# Reading an interface on a basic, helical lipoprotein surface

The target is a lipoprotein from Acidobacterium, and the sequence shown may be only one of its domains. The binder is a 73-residue miniprotein. Everything here is computed, both the structures and the verdicts on binding; nothing has been measured.

Target: MTVAVVGALLLCASPAARAANRAANMQKTALKLQNDLDQSLSESNFDALRRMVLRKDAATLVDAANARAQGHRPKRGPLHKAEKDLEKAFSSGLLNTDDATQLNLDLADFKDAVKNKYHKP

Starting design: DEEEEEGEGEDYREEFKDFLQYFLDYLRSFREFFEEGRMSPSDRRYIEERMRDFYEMFRGMLEFARLAAEAAQ

Predicted starting complex, target first:
Amino acid sequence: MTVAVVGALLLCASPAARAANRAANMQKTALKLQNDLDQSLSESNFDALRRMVLRKDAATLVDAANARAQGHRPKRGPLHKAEKDLEKAFSSGLLNTDDATQLNLDLADFKDAVKNKYHKP
Amino acid sequence: DEEEEEGEGEDYREEFKDFLQYFLDYLRSFREFFEEGRMSPSDRRYIEERMRDFYEMFRGMLEFARLAAEAAQ
């Protein structure tokens, strides 16, 4: 049963299956970023205001992923704003190098999961 | 697949409403954060930067809406 289900997913290249895969990957990458950020902030000397804002930005990414998974269009303005906020923060020098590197990788993974929503068929 | 460059700004009213609600939630979070504390100069500067980002996005959305309304005339 489990092997057959995994095999079917690996063999399915339909547009619907690719869309479902993209949504699941958005959720996984958004949650990983959120968890890694939360850990980095709890271990940093970031002031409380910046921590609150960055957590809100990560929650916005999760919200977008959940909307996509429910078949709804993600809210583009909030998503774009949150991505830019996080990009600035992870490049600001306010995090230690290891955390910034990991969070930049997490953000890139999320952005890869989102991309192609506007590419021509 | 909706394309912004292929036609009118579909759902621009919904995008504006979504972003306005997001902005209001953001303001609520700032209000709650400062209810019992003072805003340091560094906090003020950070908030000003965040507000500038919102202003620029709203300005872009309003400009797009103006152009869409002119095209409909």

The starting design lays two helices across the target. In helix 1, binder residues F30, F33 and F34 cover a greasy patch built from target A48, L49, M52 and V53, and Y46 and I47 of helix 2 close over L49 from the other side. Further along, binder F19, Y22, F54 and M57 sit against target G77, P78 and K81. Around this core the target is strongly basic, and binder acids answer it: E4 and E15 pair with R76, D11 with R73, and D53 with K88. Binder R50 is the odd one out, pairing with target D85 but lying close to K81 and K88.

## 1. Y22D + Y26L

Both changes are in helix 1, and together they are strongly disfavored by the calculation. In the baseline, Y22 packs on target T60, P78 and K81, while Y26 packs on V53 and K56 and hydrogen-bonds to D85. The variant has no reliable modelled placement, so its new contacts cannot be read. A likely factor is that aspartate, though suitably charged for K81, is too small to replace the tyrosine ring at 22. The baseline stays.

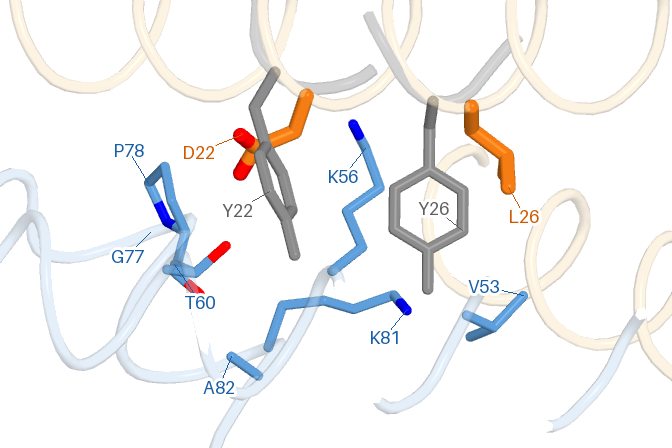
Y22D and Y26L laid onto the earlier design's pose, with the old side chains gray, the new ones orange and target residues including V53, K56, T60, P78 and K81 blue. Throughout, dashed lines are the polar contacts of just the one model drawn; the description keeps to bonds found in a majority of the models.

## 2. E15D + R50N

This pair, one change in each helix, is predicted to stabilize the complex, a plain gain. D15 keeps the salt bridge to target R76 that E15 made. At 50, arginine gives up its salt bridge with D85, and asparagine hydrogen-bonds to K81 instead. Removing a positive charge from beside K81 and K88 probably helps, though the round does not separate the two changes. Both carry forward into the new baseline.

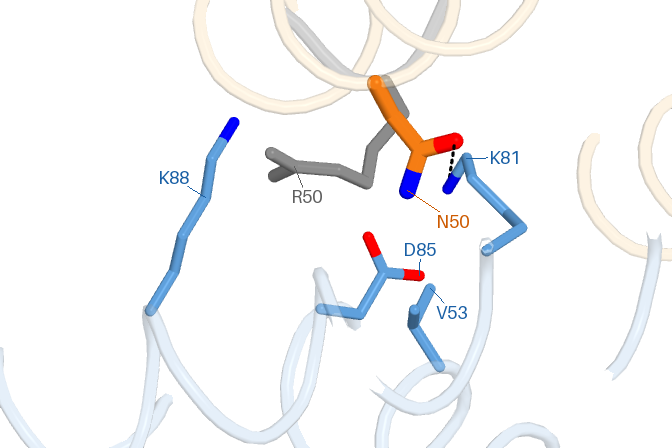
R50N in close-up, with target V53, K81, D85 and K88.

## 3. F33Y + F54E

With F33Y in helix 1 and F54E in helix 2, the design is predicted to bind far more weakly. F33 sits on target A48, L49 and M52, and F54 lies against K81. The model offers no dependable pose for the variant. One plausible reason is that both changes add polarity where the baseline has plain aromatic rings, F33Y doing so in the greasiest part of the site. The baseline is unchanged.

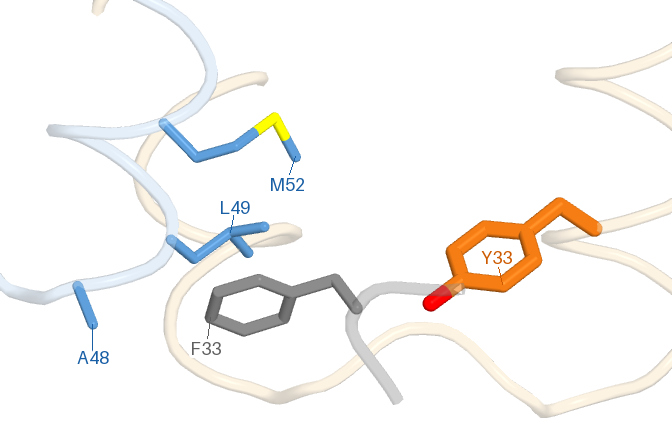
F33Y laid onto the earlier design's pose, with target A48, L49 and M52.

## 4. F34W + F54Q

The calculation strongly disfavors this combination of a helix 1 and a helix 2 change. F34 packs on target L49 and F54 on K81; with tryptophan and glutamine in their places, the modelled complex cannot be placed with confidence. Glutamine lacks the aromatic face that F54 sets against K81, which may contribute, but the larger ring at 34 could equally be at fault. The baseline holds.

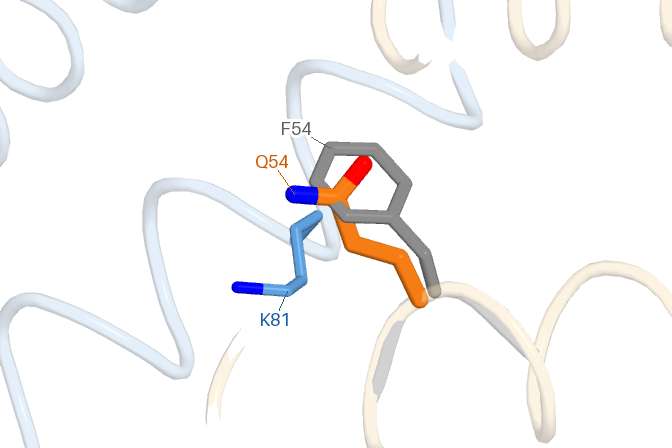
F54Q in close-up, with target K81.

## 5. D25H + D53E

D25H in helix 1 and D53E in helix 2 are together predicted to be very harmful. D25 forms a salt bridge with target K56; D53 pairs with K84 and K88 and packs on K81, despite the like charge of D85 nearby. No trustworthy pose emerges for the variant. Histidine gives up the full negative charge facing K56, a reasonable suspect, while glutamate at least keeps its charge. The baseline remains as it was.

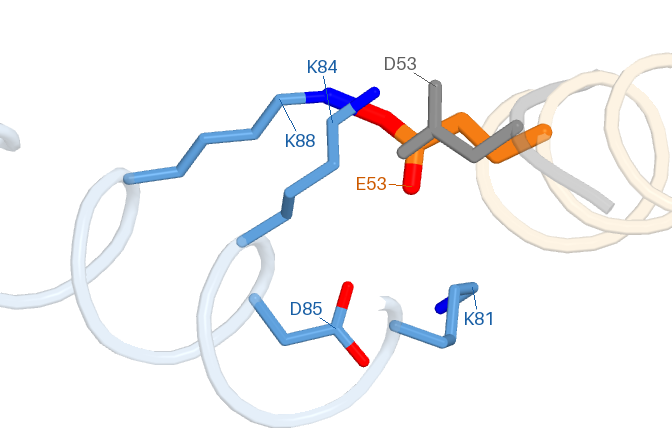
D53E in close-up, with target K81, K84, D85 and K88.

## 6. D25N + Y26G

These neighboring helix 1 changes are predicted to destabilize the complex severely. D25 pairs with target K56, and Y26 packs on V53 and K56 while hydrogen-bonding to D57. Again the variant's position on the target is unresolved. Asparagine removes a charge and glycine removes an entire side chain; glycine also tends to loosen helices, so the damage may lie partly within the binder itself. Neither change is kept.

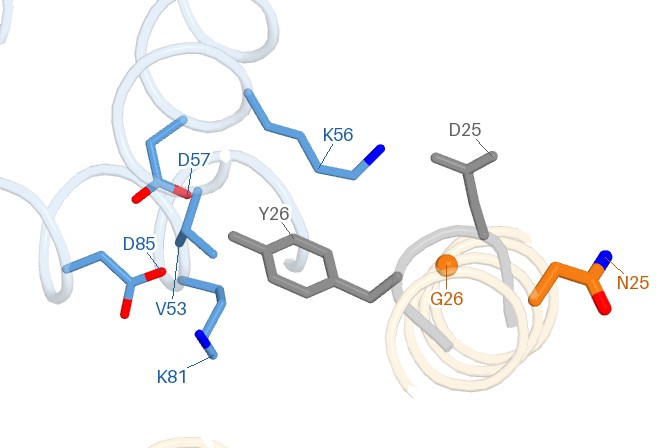
D25N and Y26G laid onto the earlier design's pose, with target V53, K56, D57, K81 and D85.

## 7. D15W + Y22K

Both changes fall in helix 1, and the pair is strongly disfavored by the calculation. D15 holds a salt bridge with target R76. Y22 packs on T60, P78 and K81 and hydrogen-bonds to T60. The variant yields no pose worth interpreting. Charge offers a simple inference: tryptophan removes the acid facing R76, and lysine brings a positive charge toward K81. The baseline stands.

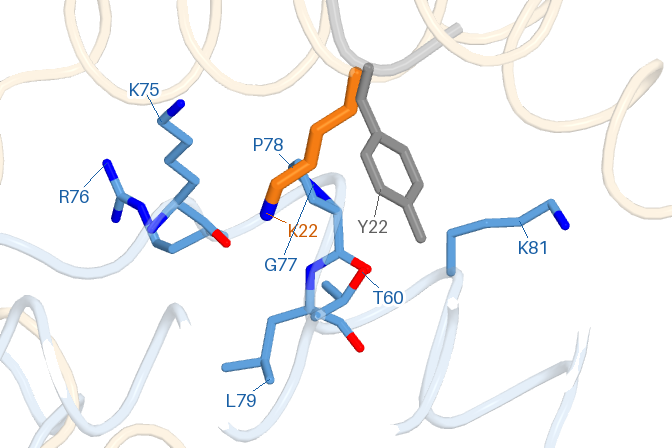
Y22K laid onto the earlier design's pose, with target residues including T60, R76, P78 and K81.

## 8. D11S + Y26I

D11S, in the loop before helix 1, and Y26I, within that helix, are together predicted to be harmless, with no real shift in either direction. S11 loses the salt bridge D11 made with target R76, and I26 keeps only a marginal touch on K56. Elsewhere, Y22 exchanges its contacts with T60 for a hydrogen bond to D57, S42 gains one to D47, and F30 loses M52. These gains may offset the losses. The baseline does not move.

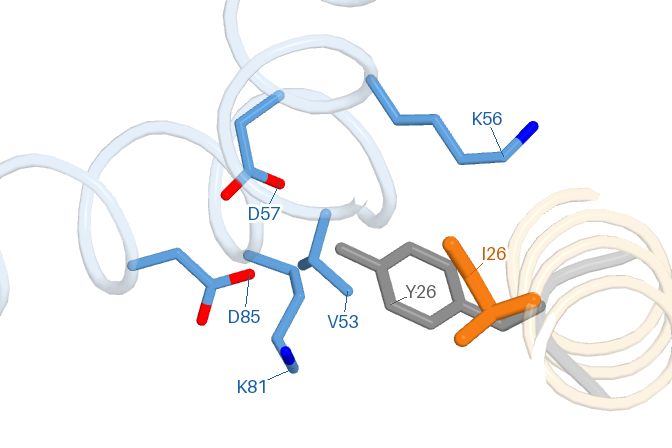
Y26I in close-up, with target V53, K56, D57, K81 and D85.

## 9. D15E + F54M

This helix 1 and helix 2 pair is predicted to bind more weakly, though without a collapse. E15 still lies against target R76 but no longer forms the salt bridge D15 makes. M54 stays on K81, as F54 does, and Y22 loses its hydrogen bond to T60. The weakened charge pairing at 15 is a fair explanation, but the loss of the aromatic ring at 54 may matter too. The baseline is retained.

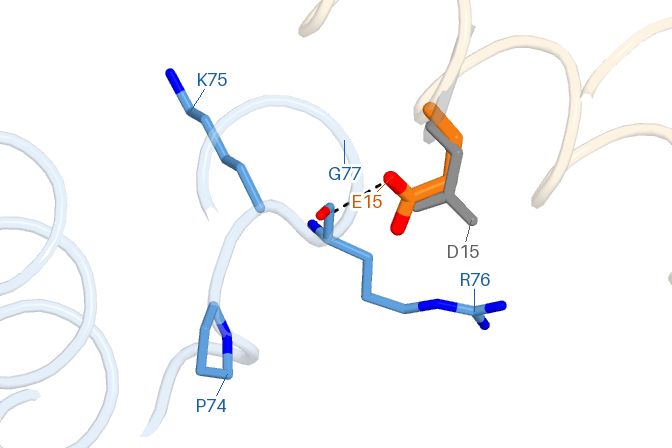
D15E in close-up, with target P74, K75, R76 and G77.

## 10. D43E + Y46F

For these two helix 2 changes the calculation shows essentially no preference. E43 still packs on target L49 and still sits near the like charge of D47. F46 covers L49, R50 and V53 just as Y46 does. The tyrosine hydroxyl therefore seems to add little here, which fits a contact made mainly by the ring. The baseline carries on unaltered.

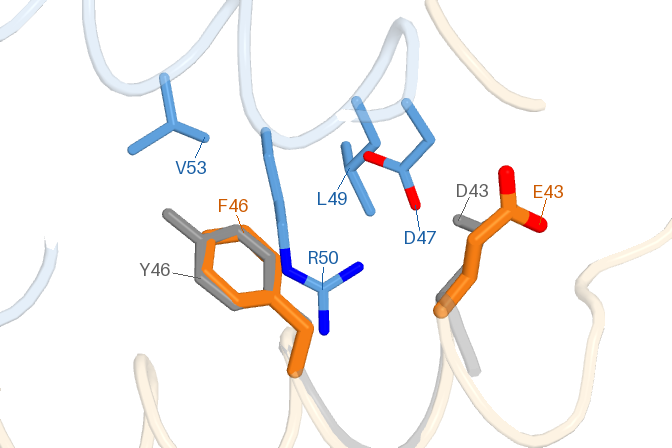
D43E and Y46F in close-up, with target D47, L49, R50 and V53.

## 11. D18Y + Y46W

D18Y in helix 1 and Y46W in helix 2 are together predicted to be very harmful. The local contacts do not show why: Y18 still packs on target K75 and adds P78, and W46 keeps L49, R50 and V53. The binder does shift on the target, however, and Y26 loses its hydrogen bond to D57. Added bulk at both positions may force that shift. The baseline is untouched.

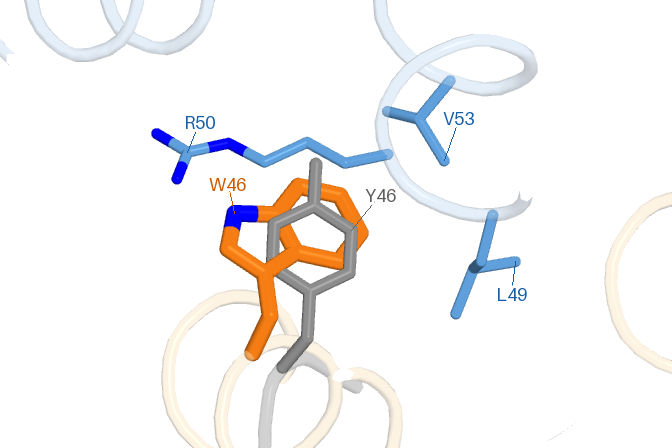
Y46W in close-up, with target L49, R50 and V53.

## 12. S29W + D53E

The pair, S29W in helix 1 and D53E in helix 2, is disfavored by the calculation, by a clear but not drastic margin. W29 spreads over target M52, V53 and K56 but drops the hydrogen bond S29 makes to K56. E53 keeps K88 and loses the salt bridge to K84. F30 also comes off M52. More contact from a large ring evidently does not compensate, perhaps because it disturbs its neighbors. The baseline stays.

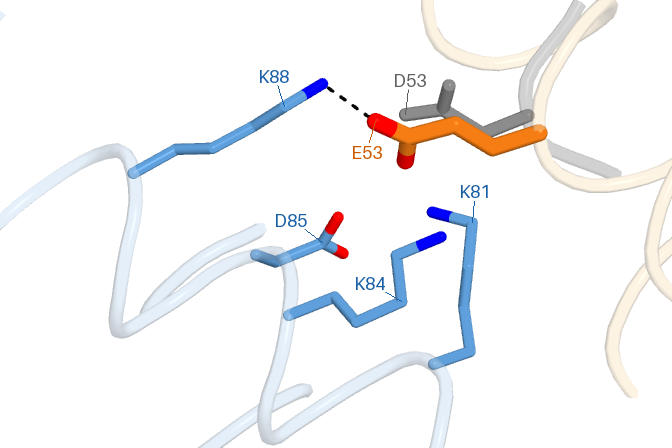
D53E in close-up, with target K81, K84, D85 and K88.

## 13. D11N + Y26T

This loop and helix 1 pair is predicted to bind more tightly, a plain improvement, even though several contacts vanish. N11 no longer holds target R76, T26 only grazes K56, and D25 loses its salt bridge to K56. In return, Y22 packs on K56, S42 hydrogen-bonds to D47, and D15 switches its salt bridge from R76 to R73. The smaller threonine may leave Y22 room to reach K56. Both changes join the baseline.

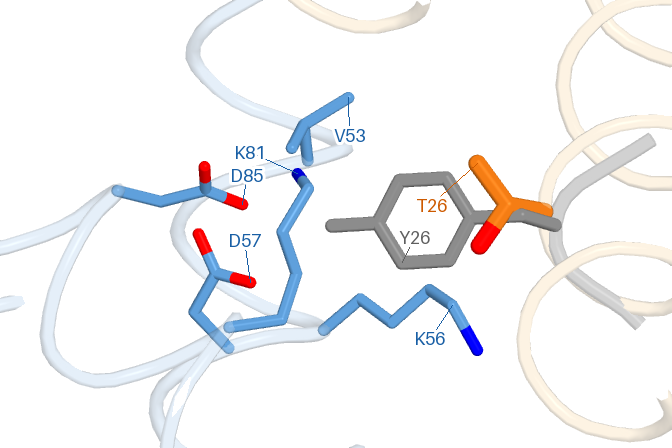
Y26T in close-up, with target V53, K56, D57, K81 and D85.

## 14. P41D + Y46F

Two helix 2 changes are combined here, and they are predicted to be harmless, leaving binding about level. Position 41 has no steady contact with the target before or after. F46 again covers L49, R50 and V53 as Y46 does, and D15 gains a salt bridge with R76. As the ring's contacts persist, losing the hydroxyl at 46 appears to cost little. The baseline is kept.

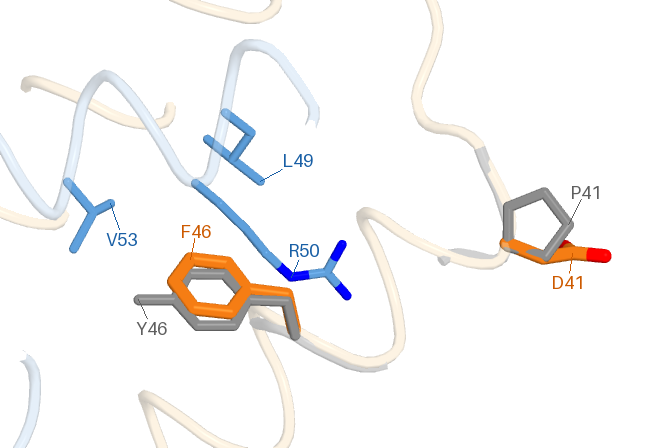
P41D and Y46F in close-up, with target L49, R50 and V53.

## 15. D43E + M57F

Also confined to helix 2, this pair is predicted to destabilize the complex severely. D43 packs on target L49, and M57 lies on G77, H80 and K81. The variant has no dependable placement. D43E was tolerated alongside Y46F in round 10, so suspicion falls on M57F: a rigid ring may fit this spot less well than flexible methionine. The baseline is unaffected.

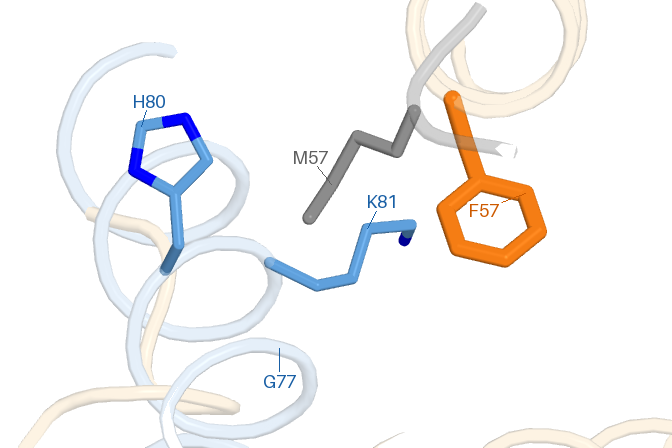
M57F laid onto the earlier design's pose, with target G77, H80 and K81.

## 16. E3A + Y12K

E3A lies in the leading loop and Y12K in helix 1, and the calculation strongly disfavors the two together. Neither position touches the target steadily before or after, so direct contacts do not explain the result. What does change is the binder's pose: Y22 loses its hydrogen bond to T60, F30 leaves M52, and S42 lets go of D47. The baseline persists.

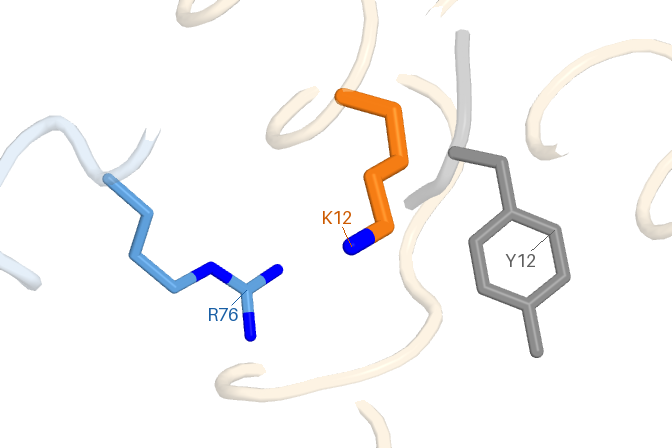
Y12K in close-up, with target R76.

## 17. D18E + F54H

D18E in helix 1 and F54H in helix 2 are together predicted to be moderately harmful. E18 still packs on target K75 but loses D18's salt bridge with R73. H54 remains against K81. Y22 loses its packing on K56 and its hydrogen bond to T60, and S29 comes away from M52. The lost charge pairing at 18 offers a partial reason; the change at 54 cannot be excluded. The baseline survives.

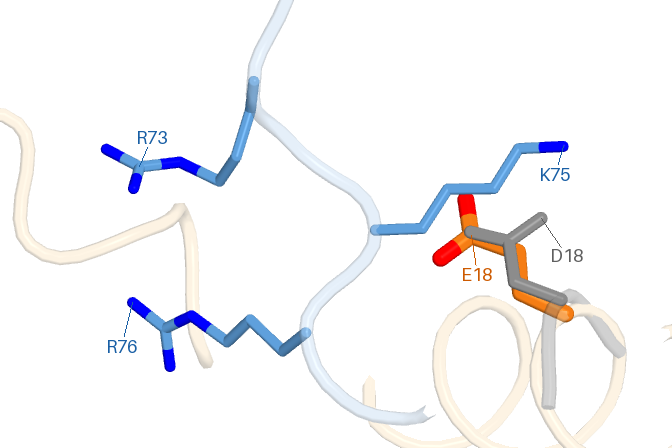
D18E in close-up, with target R73, K75 and R76.

## The final design

The best design is the baseline set in round 13, which carries D11N, E15D, Y26T and R50N. It is predicted to bind much more tightly than the starting design.

Final design: DEEEEEGEGENYREDFKDFLQYFLDTLRSFREFFEEGRMSPSDRRYIEENMRDFYEMFRGMLEFARLAAEAAQ

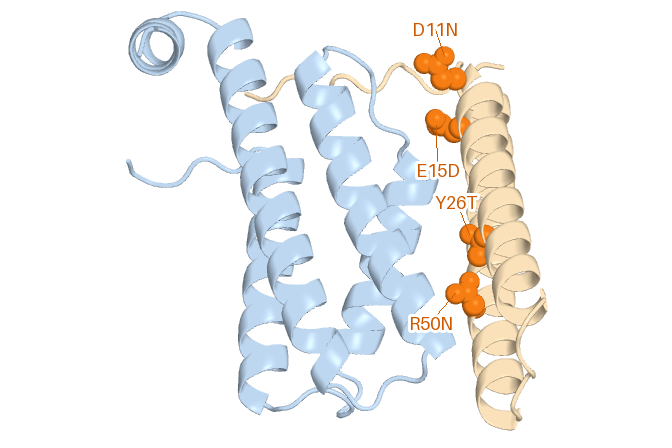
The whole final complex, with the target pale blue, the binder pale orange and the side chains that differ from the start shown as orange spheres.

## What this target wants from a binder

The predictions favor a greasy, largely aromatic center with acids around it. Binder F30, F33, F34, Y46 and I47 cover target A48, L49, M52 and V53. F30 and I47 are never varied, so their importance is inferred from contacts alone. Position 46 accepts tyrosine or phenylalanine, while tryptophan appears only in a failing pair.

Near target T60, P78 and K81, position 22 is best kept as tyrosine: aspartate and lysine both accompany severe losses. At 54, every replacement of phenylalanine sits in a losing pair, so keeping it is prudent though unproven. Methionine at 57 also looks worth keeping.

Facing the basic residues R73, R76, K84 and K88, short acids do well at 15, 18 and 53. Glutamate appears only in losing pairs at 18 and 53, and at 15 it gives way to aspartate in a winning one, but none of these swaps is isolated. Position 43 is more forgiving. At 50, beside K81 and K88, neutral asparagine looks preferable to arginine.

Position 26 does not need its tyrosine: threonine belongs to a favored pair and isoleucine to a neutral one, while leucine and glycine appear only in failures with other suspects. The acid at 11 is likewise dispensable in the pairs seen.

The things to avoid are positive charge facing the lysines and arginines, extra bulk added merely to gain contact, and the assumption that positions away from the interface, such as 3 and 12, can be changed freely.